The binder covers a largely helical surface of an Asp23/Gls24 family envelope stress response protein from Exiguobacterium. Valines and methionines give this surface a hydrophobic patch, with acidic and basic side chains around it.

Target sequence: MPYENGMHSTEGDVNVSRHVVEMIAAVAVKETKHVSFTQEDTKLSERALMKHVKVDESDEGITINLSLYIAYGQSIIKTVTAVQERITQDMDTMLAMTPRSVNVKVVGIQL

The binder is a nanobody (VHH), which starts as: QVQLQESGGGLVQAGGSLRLSCAASGNLRSFILVGWYRQAPGKEREFVAAISNNGGTLYADSVKGRFTISRDNAKNTVYLQMNSLKPEDTAVYYCASGDFDYWGQGTQVTVSS

The predicted pose of the binder on its target:
């Protein structure tokens, strides 16, 4: 689905721009302690942050896929769960939608 | 073409308040999401708050309880009410569409201690 600025309304239109979902997920990650998209503290443009979020749409719903770094010494399970719960909550709040799944791949440890 | 224009920035003492406005030249309802972002010198631009078509809101943890985002569809404007301001809130504040295709020019907020 290409960019569709301003074409969607939550009032009876479930076609939400992929980029809006990407933004919500990116914000959730940035606001969750002990996780990041990059191993080092790197400045990223808003569009670059969105590229770290992969959104797949299917007949069964929206799947969100992330590859994240986790802070040294933190519980992987608790931290991943916190990210998954924050994204799910924020999508419900902002879009009245529930993702089918939020999949997190832990790719390393933050430096 | 759609344009976003911020206003309401200025100099304020710590503990004070400001209200920012983001006026859209097109129909504001055509944006699923409108957000406020801020950038202090030498720092990355960071999320502040967002509001959706359905009235849902999100806030960065650093501003929750102090800032309130709202929208007035009749005036085609999104507002950011900023209370209990701190020097660390000093930044240029931008409003943007949720897909980041449209940005305002920014308005400076300076909070003196």
């Amino acid at each position: 689905m290409p960019y569709e600025n301003g074409m969607h309304s939550t009032e009876g239109d479930v076609n939400v721009s992929r980029h809006v979902v990407e933004m919500i997920a990116a914000v959730a990650v940035k606001e969750t302690k002990h996780v990041s998209f990059t191993q080092e503290d790197t400045k990223l443009s808003e569009r670059a942050l969105m590229k770290h979020v992969k959104v797949d749409e299917s007949d069964e719903g929206i799947t969100i896929n992330l590859s994240l770094y986790i802070a040294y010494g933190q519980s992987i399970i608790k931290t991943v769960t916190a990210v998954q719960e924050r994204i799910t909550q924020d999508m419900d709040t902002m879009l009245a939608m529930t993702p089918r799944s939020v999949n997190v791949k832990v790719v390393g440890i933050q430096l | 073409q759609v344009q976003l224009q911020e206003s309401g920035g200025g100099l304020v003492q710590a503990g004070g308040s400001l209200r920012l406005s983001c006026a859209a030249s097109g129909n504001l309802r055509s944006f699923i999401l409108v957000g406020w972002y801020r950038q202090a010198p030498g720092k990355e631009r960071e999320f502040v708050a967002a509001i959706s078509n359905n009235g849902g809101t999100l806030y960065a943890d650093s501003v929750k309880g102090r800032f309130t985002i709202s929208r007035d569809n009749a005036k085609n404007t999104v507002y950011l009410q900023m209370n209990s301001l701190k020097p660390e809130d000093t930044a240029v504040y931008y409003c943007a569409s949720g897909d980041f295709d449209y940005w305002g020019q920014g308005t400076q907020v300076t909070v003196s201690s």

All structures and binding outcomes here are computed predictions, with no experiment behind them. Residues are numbered sequentially along each chain, without an antibody numbering scheme. Each trial alters the parent sequence, meaning the best design so far, and is compared with it.

## Trial 1: D99N

Predicted affinity following D99N turns out lower. In the binder's CDR3, Asp99 only grazes target His19 and Met50, and Asn99 grazes His19 and Arg47. The amide keeps the size but drops the charge, so negative charge may help near target Arg47.

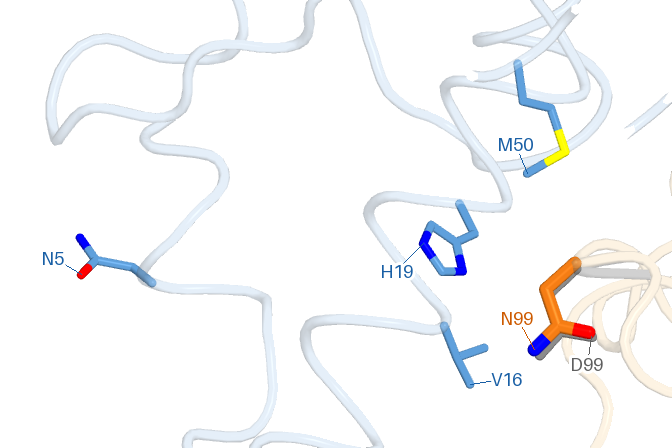
D99N, with the old side chain in gray, the new one in orange, and target Asn5, Val16, His19 and Met50 in blue. These views use one predicted model apiece and draw its polar contacts as dashes; the discussion ignores those that don't recur across predictions.

## Trial 2: T57S

T57S leaves modelled affinity about as it is. Threonine and serine at this CDR2 position both lightly touch target Thr93 and Met94, suggesting that the threonine methyl contributes little. The parent sequence keeps Thr57.

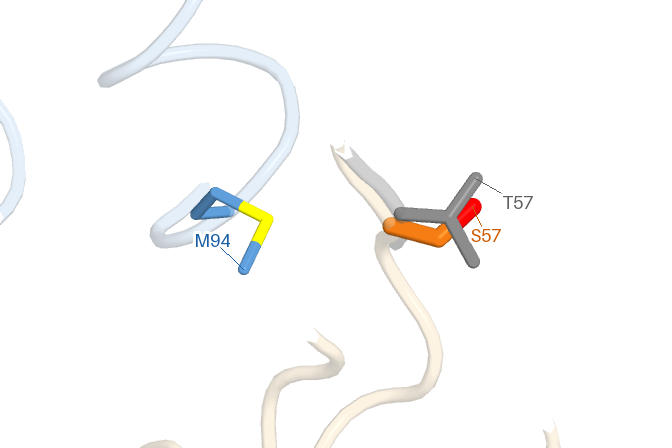
T57S beside target Met94.

## Trial 3: L33E

L33E in the binder greatly weakens predicted binding. Leu33 of CDR1 rests against target Val20, Met23, Ile24 and Met94, whereas the glutamate variant finds no reliable placement. Burying a carboxylate among these nonpolar side chains probably costs too much.

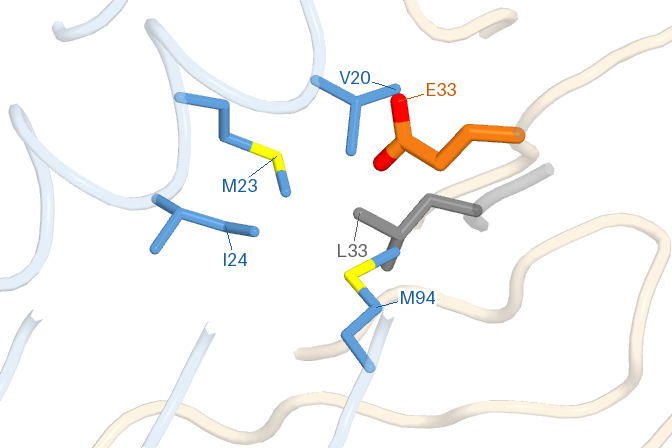
L33E with target Val20, Met23, Ile24 and Met94.

## Trial 4: G56L+L58F

With G56L+L58F, computed binding moves sharply downward. In CDR2, Gly56 skims target Thr93 and Met94, while Leu58 lies against Asp90 and Met94. With both enlarged, no convincing complex emerges. Crowding is plausible, but either substitution could be responsible.

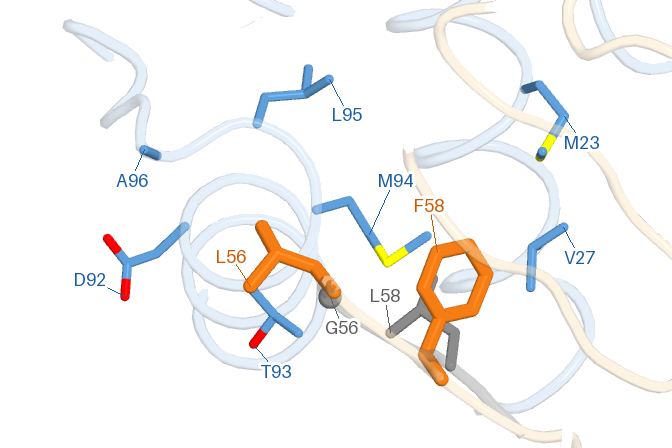
G56L+L58F laid onto the parent's pose, with target residues including Met23, Val27, Thr93 and Met94.

## Trial 5: L58I

L58I, compared with the parent sequence, is predicted to enhance affinity. Ile58 keeps the contacts with target Asp90 and Met94 and adds Thr93, while neighbouring binder Tyr59 gains a backbone hydrogen bond to target Arg86. Branching closer to the backbone seems to fit this stretch of helix better. L58I is carried forward.

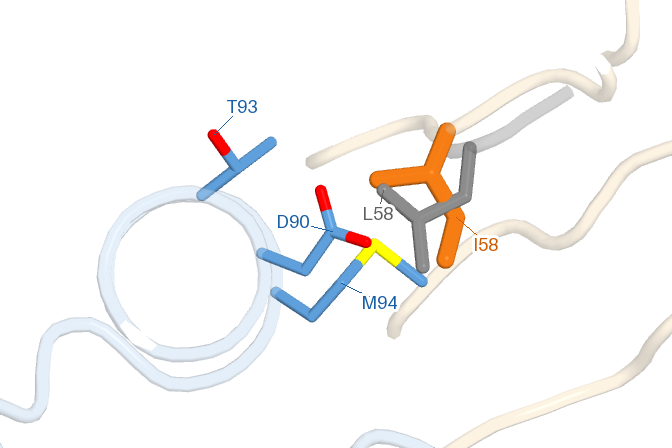
L58I with target Asp90, Thr93 and Met94.

## Trial 6: R29L+G98E

Following R29L+G98E, the modelled complex shows improved binding. Position 29 in CDR1 makes no lasting target contact before or after. In CDR3, Gly98 only brushes target His19 and Met23, but Glu98 packs against Val20, presumably through its methylene groups. Binder Phe100 also gains contact with target Arg47. The contacts point toward G98E, although its effect is not isolated. Both substitutions are kept.

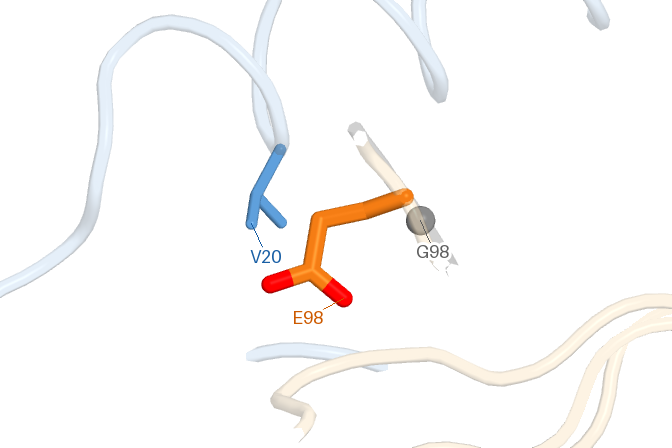
G98E beside target Val20.

## Trial 7: L33V

Predicted affinity following L33V turns out higher. Val33 meets target Val20, Met23 and Met94, just as Leu33 does in the parent sequence, so the contacts do not explain the gain. A smaller hydrophobic side chain may settle more comfortably here. Val33 joins the parent sequence.

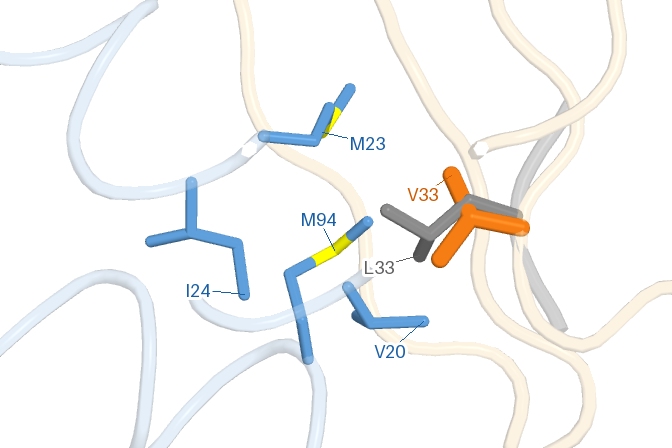
L33V with target Val20, Met23, Ile24 and Met94.

## Trial 8: I58L+E98G

I58L+E98G, which restores two starting residues, greatly weakens computed affinity. Position 58 loses target Thr93, and position 98 keeps only glancing contacts. Elsewhere, binder Ile32 loses its packing against target Val20, binder Glu44 its salt bridge to target Lys30, and binder Tyr59 its hydrogen bond to target Arg86. Together, Ile58 and Glu98 appear to help seat the wider interface.

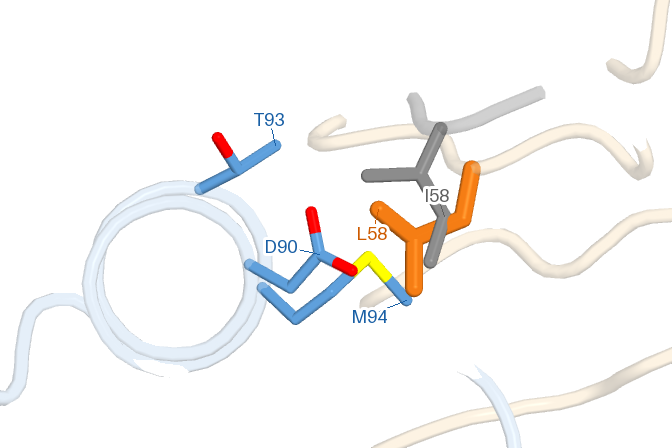
I58L with target Asp90, Thr93 and Met94.

## Trial 9: I58R+F100L

I58R+F100L in the binder severely weakens predicted binding. Ile58 sits against target Asp90, Thr93 and Met94, and Phe100 of CDR3 against target Met23, Glu46, Arg47 and Met50. The variant cannot be placed with confidence. The long, charged arginine, the loss of the aromatic ring, or both may disrupt this packing.

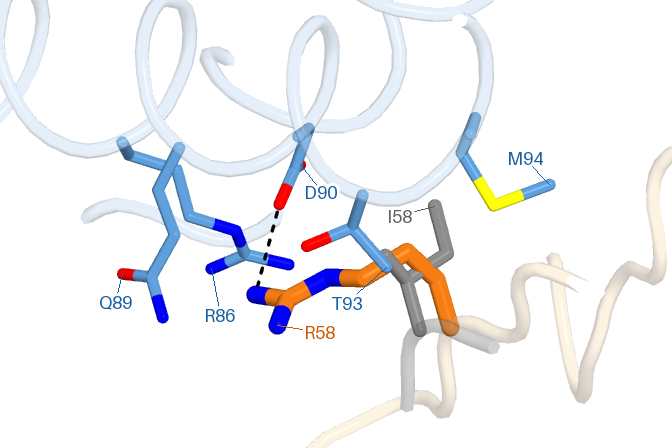
I58R with target Arg86, Gln89, Asp90, Thr93 and Met94.

## Trial 10: F100K

For F100K, the expected direction of binding is downward. Lys100 holds none of the ring's contacts steadily. Binder Arg45 loses its salt bridge to target Glu46, binder Ile58 leaves target Thr93, and binder Glu98 trades target Val20 for Met23. A flexible cation seems a poor replacement for a flat ring lying against methionines.

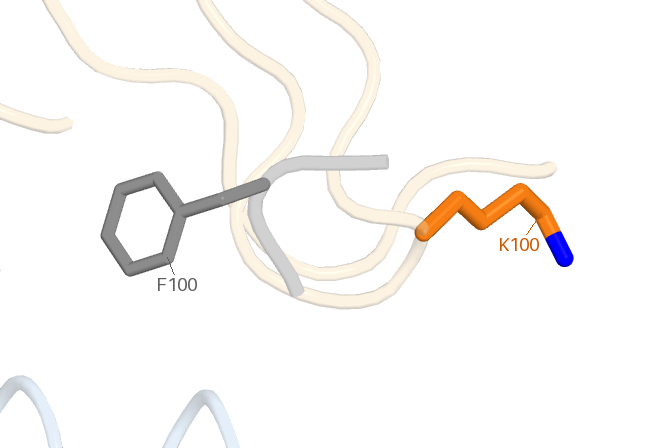
F100K, with the old binder laid onto the new pose and no target residue near enough to draw.

## Trial 11: S52Y

S52Y is predicted to reduce affinity greatly relative to the parent sequence. Ser52 of CDR2 nestles against target Met94 and hydrogen bonds to its backbone. Tyrosine yields no dependable binding arrangement. It also has a hydroxyl, but the ring probably cannot fit where serine does.

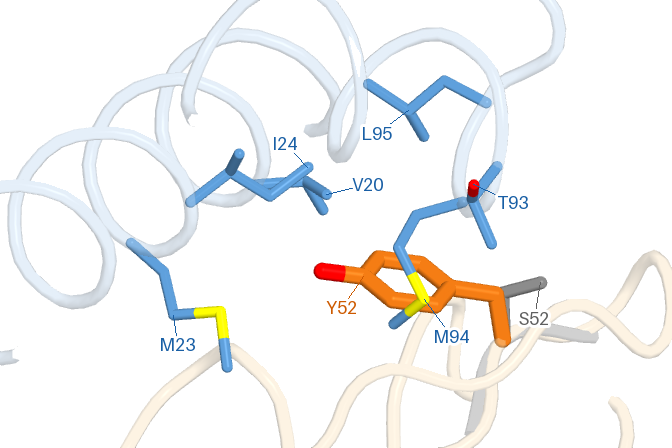
S52Y laid onto the parent's pose, with target residues including Val20, Met23 and Met94.

## Trial 12: N54D

Following N54D, the modelled complex shows strongly impaired binding. Asn54 of CDR2 hydrogen bonds to the backbone of target Met94, while Asp54 has no stable contact. The binder shifts, losing the bond from its Ser52 to target Met94 and the packing of its Trp103 against target Glu46. The likely cause is that a carboxylate, unlike an amide, cannot donate a hydrogen bond to a backbone carbonyl.

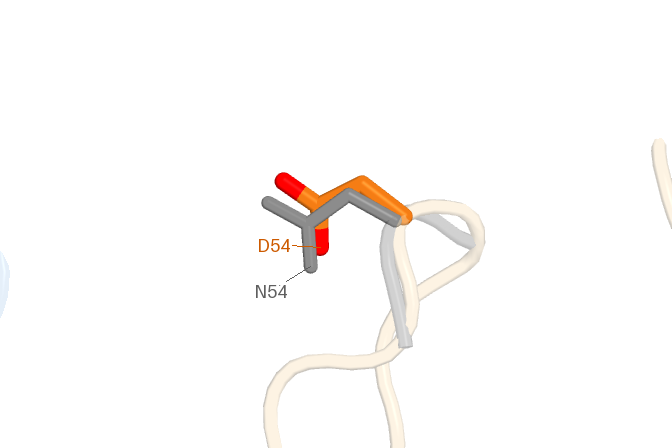
N54D, with the old binder laid onto the new pose and no target residue within drawing range.

## Trial 13: E98M

Computed affinity following E98M turns out lower. Glu98 packs against target Val20, whereas Met98 only skims Ser17, His19, Val20 and Met23. Greater hydrophobicity does not ensure better packing, and the glutamate's charged tip may help position its chain.

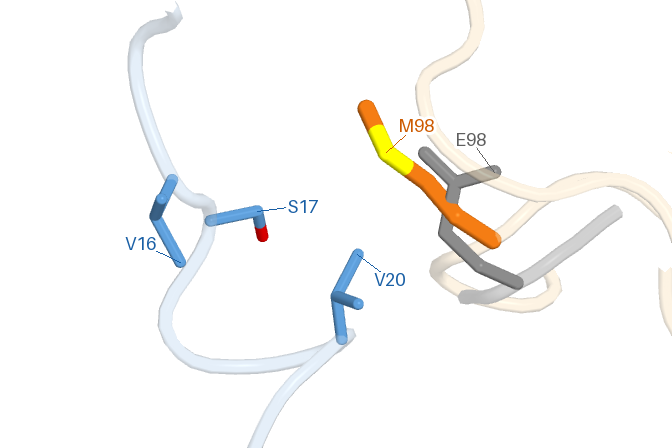
E98M with target Val16, Ser17 and Val20.

## Trial 14: G56Q+D99L

G56Q+D99L weakens predicted affinity drastically. Gly56 lies lightly against target Thr93 and Met94. In the current parent sequence, Asp99 packs against target His19 and forms a backbone hydrogen bond with Arg47. The variant has no credible docked position, perhaps through added bulk at 56, lost charge at 99, or both.

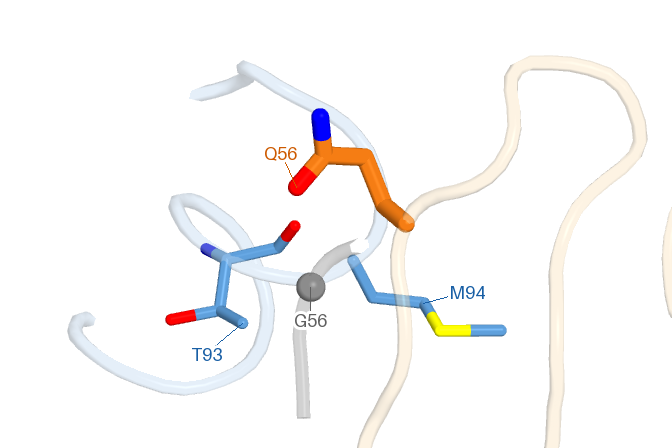
G56Q with target Thr93 and Met94.

## Trial 15: D101F

D101F in the binder leaves expected binding about the same. Asp101 of CDR3 forms a salt bridge with target Arg47, which Phe101 merely brushes. The bridge seems to add little, as is common when water competes for the charges. The parent sequence stays as it is.

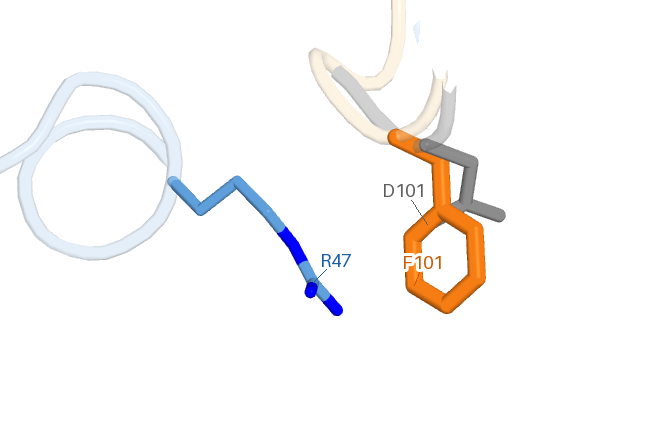
D101F beside target Arg47.

## Trial 16: I32F+D101Q

With I32F+D101Q, computed binding moves in no clear direction. In CDR1, Phe32 retains the contacts of Ile32 with target Val16 and Val20 and adds Leu95, while Gln101 gives up the salt bridge to target Arg47. The effects may be individually small or may cancel. Neither substitution is kept.

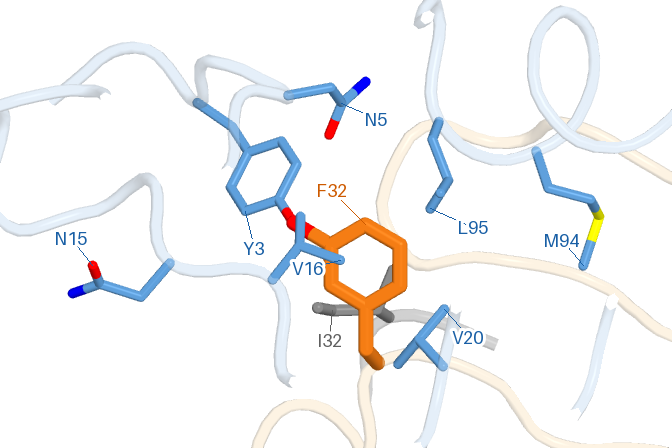
I32F with target residues including Val16, Val20, Met94 and Leu95.

## Trial 17: G56D+T57I

G56D+T57I, compared with the parent sequence, is predicted to reduce affinity greatly. Both original CDR2 residues only graze target Thr93 and Met94, yet the variant settles into no trustworthy complex. Every variant replacing Gly56 fares this way, suggesting a need for glycine's small size or backbone flexibility, though each also carries a second substitution.

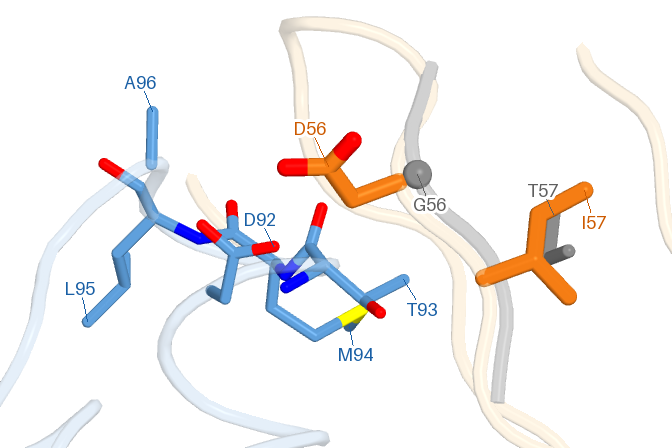
G56D+T57I laid onto the parent's pose, with target Asp92 through Ala96.

## The resulting design

The best design carries R29L+L33V+L58I+G98E. It is predicted to bind far better than the starting nanobody, through a confidently modelled interface.

Final sequence: QVQLQESGGGLVQAGGSLRLSCAASGNLLSFIVVGWYRQAPGKEREFVAAISNNGGTIYADSVKGRFTISRDNAKNTVYLQMNSLKPEDTAVYYCASEDFDYWGQGTQVTVSS

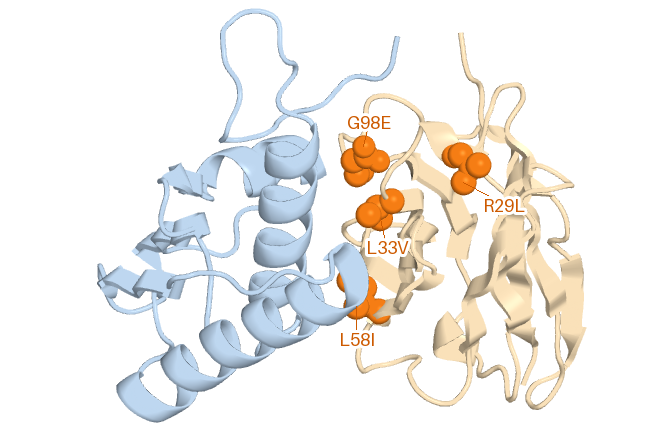
The final complex, with the target in pale blue, the binder in pale orange and the side chains that differ from the start as orange spheres.

## What this target wants

The predictions favor well-fitted nonpolar side chains over target Val20, Met23, Met50 and Met94. On the binder, that means a compact valine at 33, isoleucine over leucine at 58, and phenylalanine at 100. They also favor small hydrogen-bonding residues, Ser52 and Asn54, at the backbone of target Met94, and acidic residues at 98 and 99 in CDR3.

Around this core, framework Glu44 and Arg45 form modelled salt bridges with target Lys30 and Glu46, though no trial tests them directly. Binder position 101 tolerates losing its charge, 57 accepts serine, and 32 appears to accept a larger hydrophobic side chain.

The predictions disfavor glutamate at binder position 33, lysine at 100, a bulky ring at 52, aspartate at 54, methionine at 98 and asparagine at 99. On the less direct evidence of paired substitutions, they also favor leaving Gly56 in place.